# Reshaping an antibody against a SUKH-3 immunity protein

The target was the SUKH-3 immunity protein of an Actinoplanes toxin-antitoxin system, or possibly one domain of it: MSRHRNWDFAEQLLKVMFPGSTGLTIGGLAPTPHDIWRPFDIEEREDDEVLADLMAECSHLTGPVVVVNDASYTLEYGPHFVDAGRLQEFAESFAADFGSAFISGSMLFVAPATGDIVAADDENLIAHIKGRPAFTLSPHYVEVLDSGPGGPHS

The starting binder was an antibody Fv, numbered here sequentially along each chain: VH: QVQLQQSGPGLVKPSQTLSLTCGISGDSITGSLSKWNWLRQSPSRGLEWLGRTYYKSSWRNDYAVSMKSRITINPDTSRNQFSLQLNSVTPEDTAVYYCARGRTVSDFTSKPYFDVWGRGTLVTVSS VL: QSVLTQPPSASGTPGQRVTISCSGSSSLASRIYVNWYQQVPGKPPKLLIYYNNKRASGVSDRFSGSKSGTSASLAISGLQSEDEADYYCEAEYGSRKVSVFGGGTKLTVL

Predicted complex (target, then binder):
Amino acid sequence: MSRHRNWDFAEQLLKVMFPGSTGLTIGGLAPTPHDIWRPFDIEEREDDEVLADLMAECSHLTGPVVVVNDASYTLEYGPHFVDAGRLQEFAESFAADFGSAFISGSMLFVAPATGDIVAADDENLIAHIKGRPAFTLSPHYVEVLDSGPGGPHS
Amino acid sequence: QVQLQQSGPGLVKPSQTLSLTCGISGDSITGSLSKWNWLRQSPSRGLEWLGRTYYKSSWRNDYAVSMKSRITINPDTSRNQFSLQLNSVTPEDTAVYYCARGRTVSDFTSKPYFDVWGRGTLVTVSS
Amino acid sequence: QSVLTQPPSASGTPGQRVTISCSGSSSLASRIYVNWYQQVPGKPPKLLIYYNNKRASGVSDRFSGSKSGTSASLAISGLQSEDEADYYCEAEYGSRKVSVFGGGTKLTVL
């Protein structure tokens, strides 16, 4: 499977934030304590209700955010670079733009400017993780980087 | 090169427990991208996914809602195999039972595609 | 759980293109992918297409898959007599960890 160019860049950002990380996956994050993971009910709620709570979990994120869901891997869309102020708009339009659900079993939100991460794993758990700040990308550069195959306008 | 070898009895009486085993060669039951599934097929219900076991930091199970009260799937790492136990069977449980490897493209992806299948075992539930 | 709907049968003559549909509720529209399997009588299912449109290893490029909204399709071009088989779609449906199969489509090559 060929790797999208933005994967390498996003993984380099994560490596600055978490030197021990091996990829933009739950298992690829540096070891995290078990006690920071808490229940986050995805399975018994409608996606709109889950989305509202998920956006609240991301309310502390600022600047550019790297967003990864199942479609990033399974449909090869790669990581998405989204300004934190547009996260809810991005999530609400995702199905129309990409032809798949935004809410997936595992989800990752990485904010390099502050070192903040929100991770939801496929066992109905969520964690807030604090890493090292990396750097802030300009909005223009974020738009250039969001160029995965079969993007929202294809 | 991955192969799945099924074993277990083909005849089970009503109210008893159906028990099958699936051996794995060419892959490890603890493989990070592999999930180990049981399915069945009958003329009346078609193909049905029953459940899976897999290793992700610990052993995990997912079961079909309709089977959850009667089903158990257990790994056996020392023999590189996994089992199906279905309790309180009725004639409606008569089917060909399959084990299958589910693969994913990353540990991020929860739902697999079934890329390797066992040969199937016909289990008849009858007096 | 919601049922994935396939036509019970399809047919074509050698060399033709045939499509087999797989339709679901709004849950299919919200899911990431659909997988497709071929089953020759007397044998287990064999993976053809995974994650909507990716061909499994060793599968002919005559087979292709697509998904749009609540509907997915398997296409077989250059139909051959050995394509006569049952075809099943499969997706995550209802609970996010549950696999559901369509009822199957019996393809006859005339």

The site combined a helical patch around target Tyr73 and Thr74, neighbouring strand residues such as Val68 and Met107, and many acidic side chains. Heavy Phe108, in CDR-H3, lay against both helix and strands. Around it, heavy Lys56, heavy Arg60 and light Lys54 formed salt bridges with target Asp122, Glu123 and Glu76, respectively.

All structures and binding effects here were predicted by a model, and none was measured.

## 1. Heavy Phe108Leu

Heavy Phe108Leu gave a poorer predicted binder. The phenylalanine had reached across the site and made a backbone hydrogen bond to target Ser106. Leucine still touched target Thr25, Val68, Tyr73 and Ser106, but lost that bond and the packing against Ile26, Asn69, Asp70, Met107 and Leu108. Hydrophobicity alone apparently could not replace a broad, flat ring.

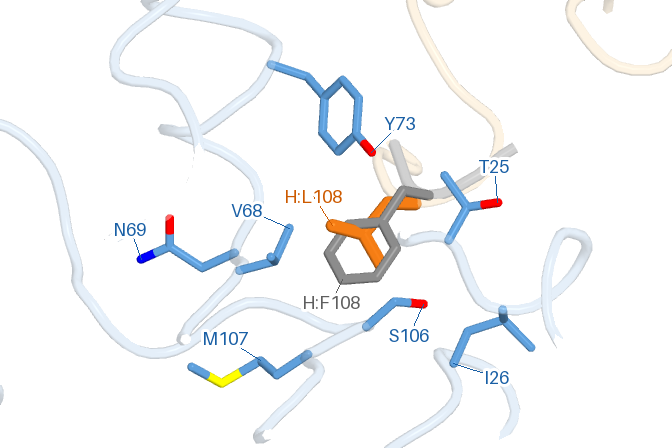
Heavy Phe108Leu, with the old side chain gray, the new one orange, and target residues including Val68, Tyr73 and Met107 blue. Dashes in these pictures mark polar contacts in a single prediction; the description keeps to bonds found in a majority of the models.

## 2. Heavy Val105Leu, light Arg31Tyr/Asn52Met

With heavy Val105Leu and light Arg31Tyr/Asn52Met, the antibody was far less likely to bind, by the model. Heavy Val105 had rested on target Tyr73 and Thr74, while light Arg31 and Asn52 had only grazed target Ala101 and Leu75. The mutant could not be placed reliably on the target, so its contacts offered no explanation.

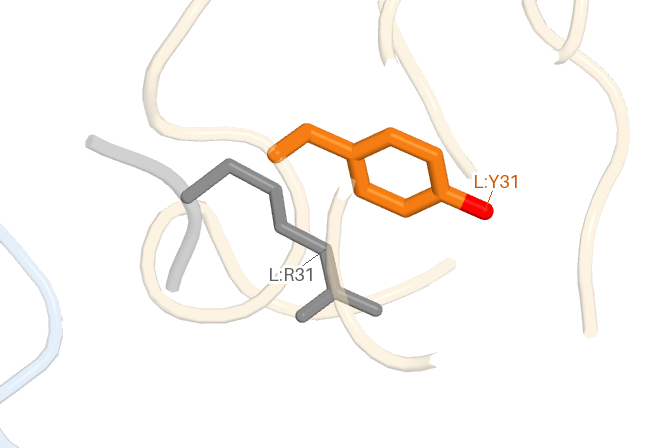
Light Arg31Tyr, with no target residue near enough to show.

## 3. Heavy Ser106Gly

The modelled interface deteriorated sharply with heavy Ser106Gly. Serine had packed against target Tyr73, whereas glycine merely brushed target Met1, and neighbouring heavy Val105 lost target Thr74. Glycine frees the backbone as well as removing a side chain, so it may have loosened CDR-H3.

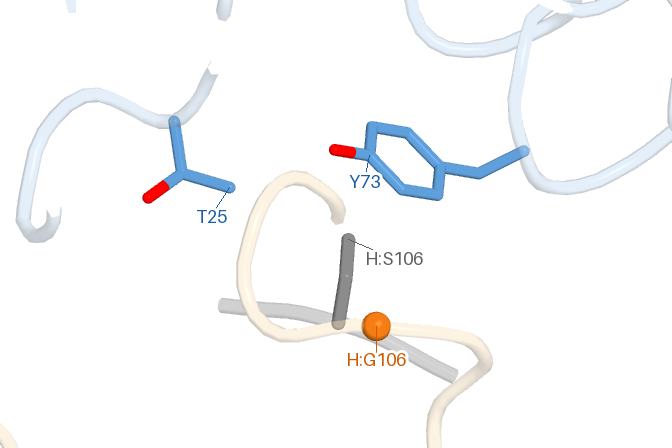
Heavy Ser106Gly beside target Thr25 and Tyr73.

## 4. Heavy Ser106Gly/Thr109Ala, light Tyr33Phe

Heavy Ser106Gly/Thr109Ala with light Tyr33Phe was expected to be a weaker binder than the parent. Glycine again lost target Tyr73, and alanine only skimmed target Asp70 and Thr74. In light CDR-L1, phenylalanine spread over target Asp70, Thr74 and Leu75, where tyrosine had met just Thr74. The setback was smaller than with glycine alone, suggesting some compensation from one or both companions.

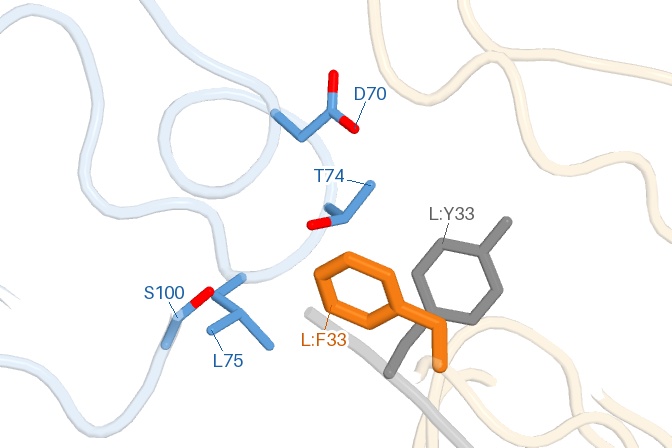
Light Tyr33Phe with target Asp70, Thr74, Leu75 and Ser100.

## 5. Light Ile32Tyr/Tyr51Asn/Arg96Gln

Light Ile32Tyr/Tyr51Asn/Arg96Gln left predicted binding about the same, and the starting design remained the parent. Light positions 32 and 96 had little or no contact before or after, and asparagine at 51 still rested on target Thr74. Heavy Ser110 gained a hydrogen bond to target Asp122, perhaps offsetting packing lost by heavy Arg60 and Thr109.

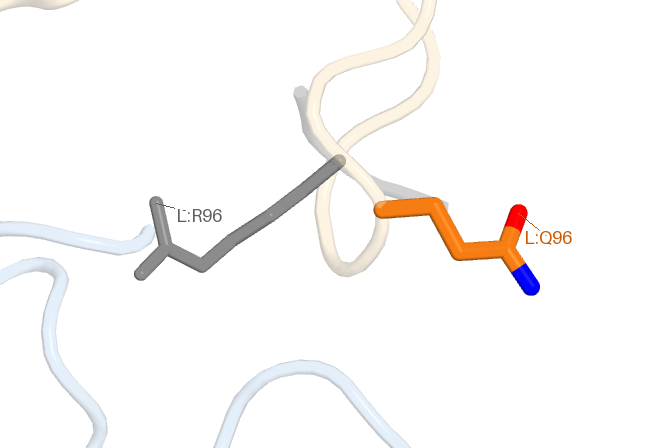
Light Arg96Gln, with the parent overlaid on the new pose and no target residue close enough to draw.

## 6. Light Leu28Lys/Glu92Gln/Arg96Val

Light Leu28Lys/Glu92Gln/Arg96Val gave a better predicted binder, which became the parent. In CDR-L1, leucine had made no lasting contact, but lysine formed a salt bridge with target Glu46. Light Ser27 also gained a hydrogen bond to that glutamate, and light Ser30 settled against target Ala101. Neither new CDR-L3 residue engaged the target steadily. A positive charge facing an acidic loop was a plausible explanation, although the lysine was never tested alone.

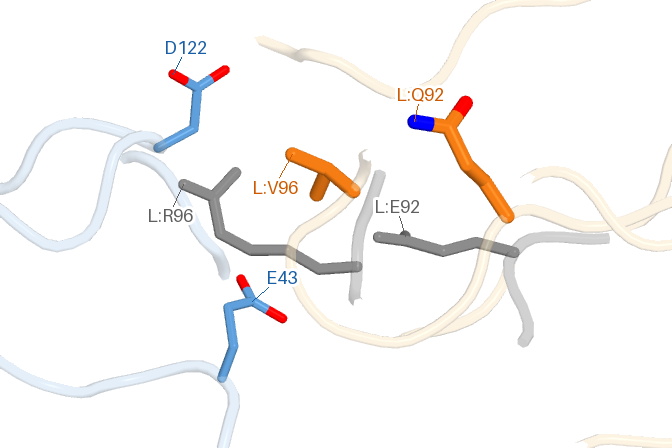
Light Glu92Gln/Arg96Val with target Glu43 and Asp122, the parent overlaid on the new pose.

## 7. Light Asn53Ile/Gln92Thr/Val96Arg

With light Asn53Ile/Gln92Thr/Val96Arg the modelled interface improved, and this mutant, with its original light Arg96 restored, was carried forward. Isoleucine in CDR-L2 gave target Leu75 a hydrophobic partner where asparagine had made no steady contact. Light positions 92 and 96 remained disengaged.

Elsewhere, light Tyr33 and Lys54 gained hydrogen bonds to the target backbone at Ala71 and Thr74, while light Ser30 let go of target Ala101. The new hydrophobic contact may have helped, but the gain belonged to the whole set.

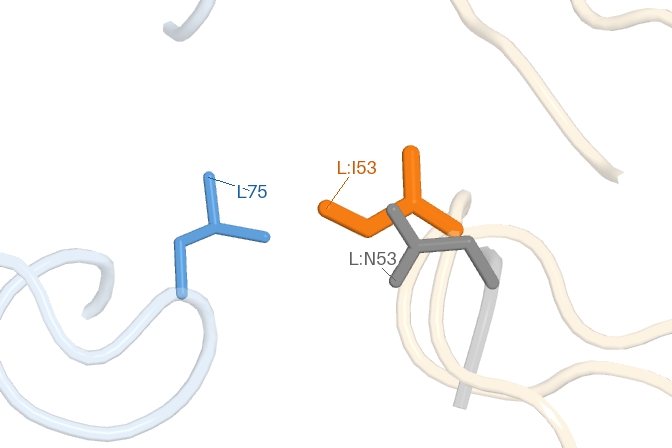
Light Asn53Ile beside target Leu75.

## 8. Light Tyr51Pro

Light Tyr51Pro was expected to be a much weaker binder. Proline still touched target Thr74, but heavy Thr109 lost its packing there, light Tyr33 lost its hydrogen bond to the same residue, and light Ile53 left target Leu75. Since asparagine had been tolerated here in mutant 5, proline's constrained backbone seemed a likelier cause than the missing aromatic ring.

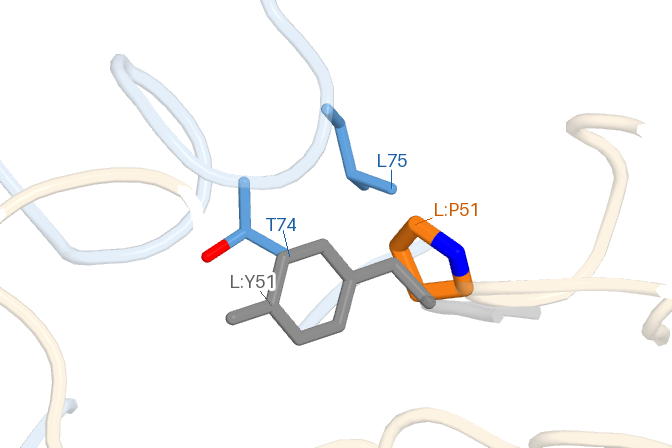
Light Tyr51Pro with target Thr74 and Leu75.

## 9. Heavy Phe108Lys/Thr109Asp, light Lys54Asn

Heavy Phe108Lys/Thr109Asp with light Lys54Asn produced a far poorer predicted binder. Of the phenylalanine's partners, lysine kept only target Thr25. Aspartate hydrogen-bonded to target Thr74 in place of threonine's packing. Light Asn54 gave up the salt bridge to target Glu76 and the bond to the Thr74 backbone. Losing the ring probably mattered, as in mutant 1, but the effects could not be separated.

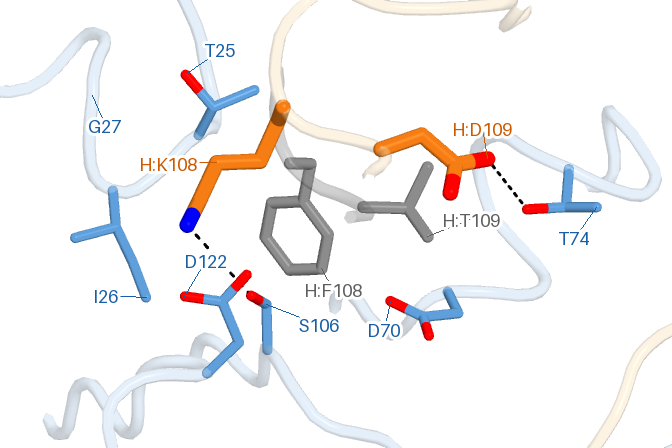
Heavy Phe108Lys/Thr109Asp among target residues including Thr25, Asp70, Thr74 and Ser106.

## 10. Heavy Lys111Ile

Predicted binding was essentially unchanged by heavy Lys111Ile, which was not kept. This CDR-H3 lysine had formed a salt bridge with target Asp70, which isoleucine hardly reached. Either the bridge contributed little, or new contacts compensated: heavy Val105 met target Met1, and light Ser30 regained its backbone hydrogen bond with target Ala101.

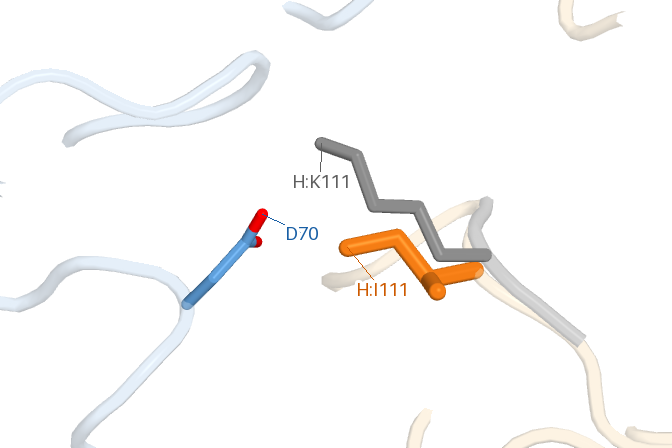
Heavy Lys111Ile beside target Asp70.

## 11. Heavy Thr109Ile

The heavy Thr109Ile mutant was about as likely to bind, by the model, as the parent, which stayed in place. Isoleucine extended threonine's contact with target Thr74 to Asp70 and Tyr73. The wider contact brought no clear benefit, perhaps because a nonpolar side chain offers little to a carboxylate.

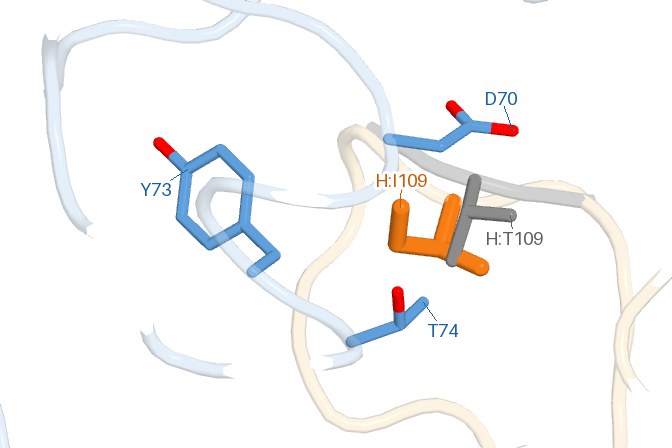
Heavy Thr109Ile with target Asp70, Tyr73 and Thr74.

## 12. Heavy Lys111His

Heavy Lys111His was expected to be a stronger binder and became the parent. A hydrogen bond to target Asp70 replaced the salt bridge. Since lysine had done no better than isoleucine, charge alone seemed unimportant here. Histidine, shorter and less flexible than lysine, may have satisfied the aspartate at a lower cost in lost motion.

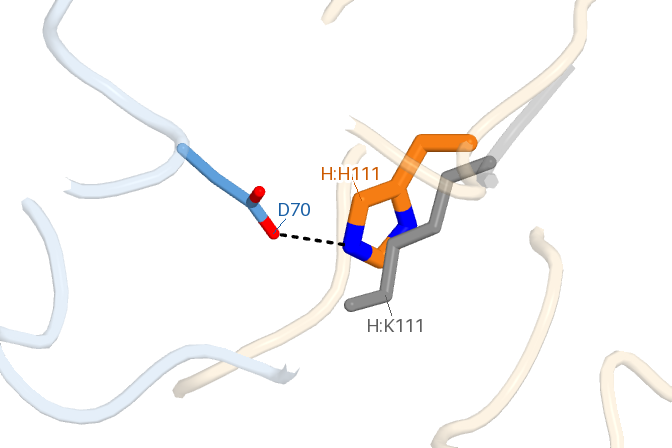
Heavy Lys111His beside target Asp70.

## 13. Heavy Thr109Asn, light Lys28Tyr/Ser95Asn

Under heavy Thr109Asn and light Lys28Tyr/Ser95Asn, the modelled interface deteriorated greatly. Heavy Asn109 lost threonine's contacts with target Asp70 and Thr74, and heavy His111 also released that aspartate. Light Tyr28 traded the salt bridge with target Glu46 for hydrogen bonds to the target backbone at Glu43 and Arg45, while light Asn95 kept serine's packing on target Glu43. Disruption at either acidic patch could have been responsible.

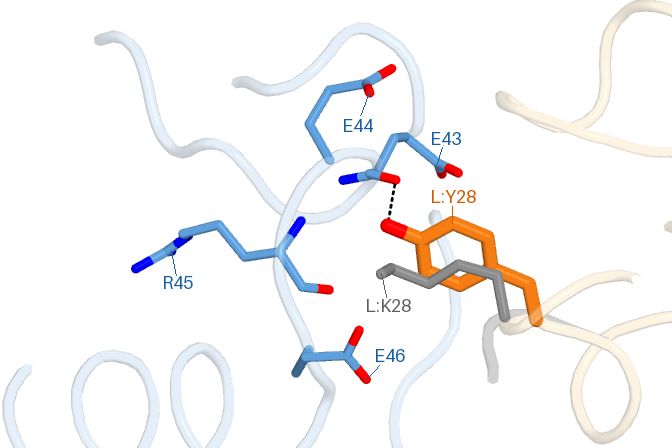
Light Lys28Tyr with target Glu43, Glu44, Arg45 and Glu46.

## 14. Light Tyr93Asp

Light Tyr93Asp made a far poorer predicted binder. Neither residue at this CDR-L3 position contacted the target steadily. Yet heavy Phe108 lost its packing on target Asp70 and its backbone bond to target Ser106, and heavy His111 lost its hydrogen bond. Contacts gained by heavy Val105 and light Ser30 did not make up for this. The tyrosine may have supported the binding loops from within the antibody.

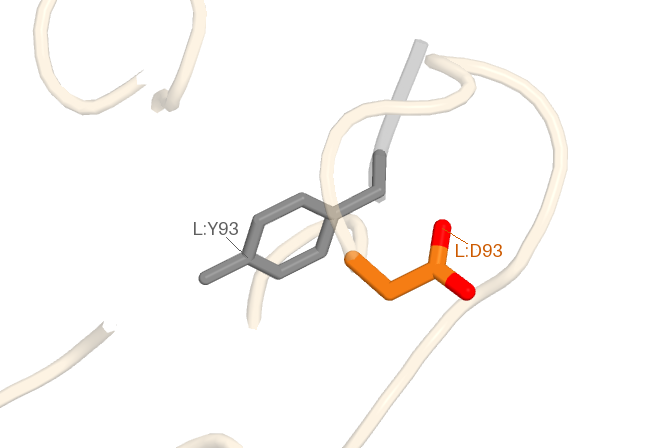
Light Tyr93Asp, with the parent overlaid on the new pose and no target residue within drawing range.

## 15. Heavy Val105Phe/Ser106Pro, light Ser27Arg

Heavy Val105Phe/Ser106Pro with light Ser27Arg was much less likely to bind, by the model. Phenylalanine lost valine's contact with target Tyr73, although proline kept serine's. Light Arg27 replaced a hydrogen bond to target Glu46 with a salt bridge, but light Lys28 lost its own, so the bridge merely changed hands. Added bulk and rigidity may also have strained CDR-H3.

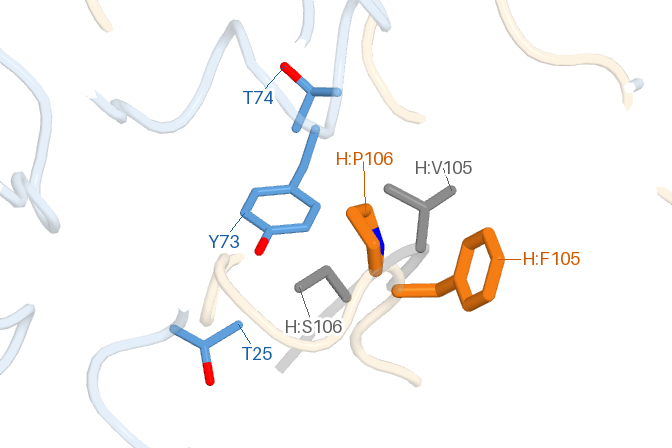
Heavy Val105Phe/Ser106Pro near target Thr25, Tyr73 and Thr74.

## The resulting design

The best design was mutant 12, a far better predicted binder than the start, with a confidently modelled interface. It carried heavy Lys111His and light Leu28Lys/Asn53Ile/Glu92Thr: VH: QVQLQQSGPGLVKPSQTLSLTCGISGDSITGSLSKWNWLRQSPSRGLEWLGRTYYKSSWRNDYAVSMKSRITINPDTSRNQFSLQLNSVTPEDTAVYYCARGRTVSDFTSHPYFDVWGRGTLVTVSS VL: QSVLTQPPSASGTPGQRVTISCSGSSSKASRIYVNWYQQVPGKPPKLLIYYNIKRASGVSDRFSGSKSGTSASLAISGLQSEDEADYYCEATYGSRKVSVFGGGTKLTVL

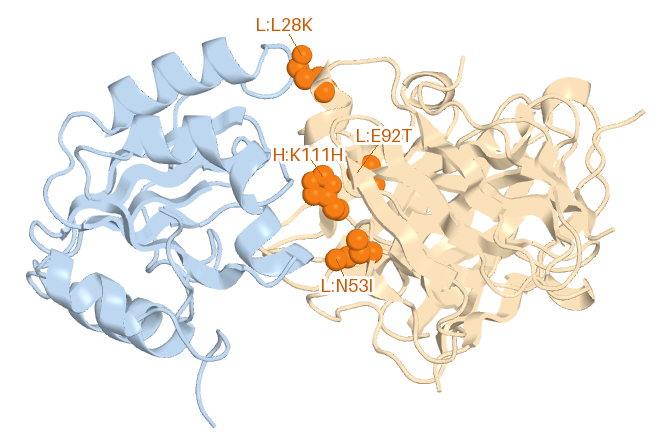
The final complex, with the target pale blue, the binder pale orange, and side chains differing from the start as orange spheres.

## What this target wanted

The predictions favored an interface centred on CDR-H3: a broad aromatic ring at heavy 108, small side chains at heavy 105 and 106 against target Tyr73, and a compact hydrogen-bonding histidine at heavy 111 facing target Asp70. At heavy 109, both branched residues, threonine and isoleucine, served.

On the light chain, the favored design placed lysines at 28 and 54 opposite target Glu46 and Glu76, an aromatic residue at 33 over the target helix, and a hydrophobic one at 53 against target Leu75. These positions were only changed in combinations, so their individual roles were less certain.

The predictions argued against shrinking heavy Phe108, or introducing glycine at heavy 106, proline at light 51 or aspartate at light 93. Preserving the shape and support of the loops appeared to matter even where a residue made no steady contact with the target.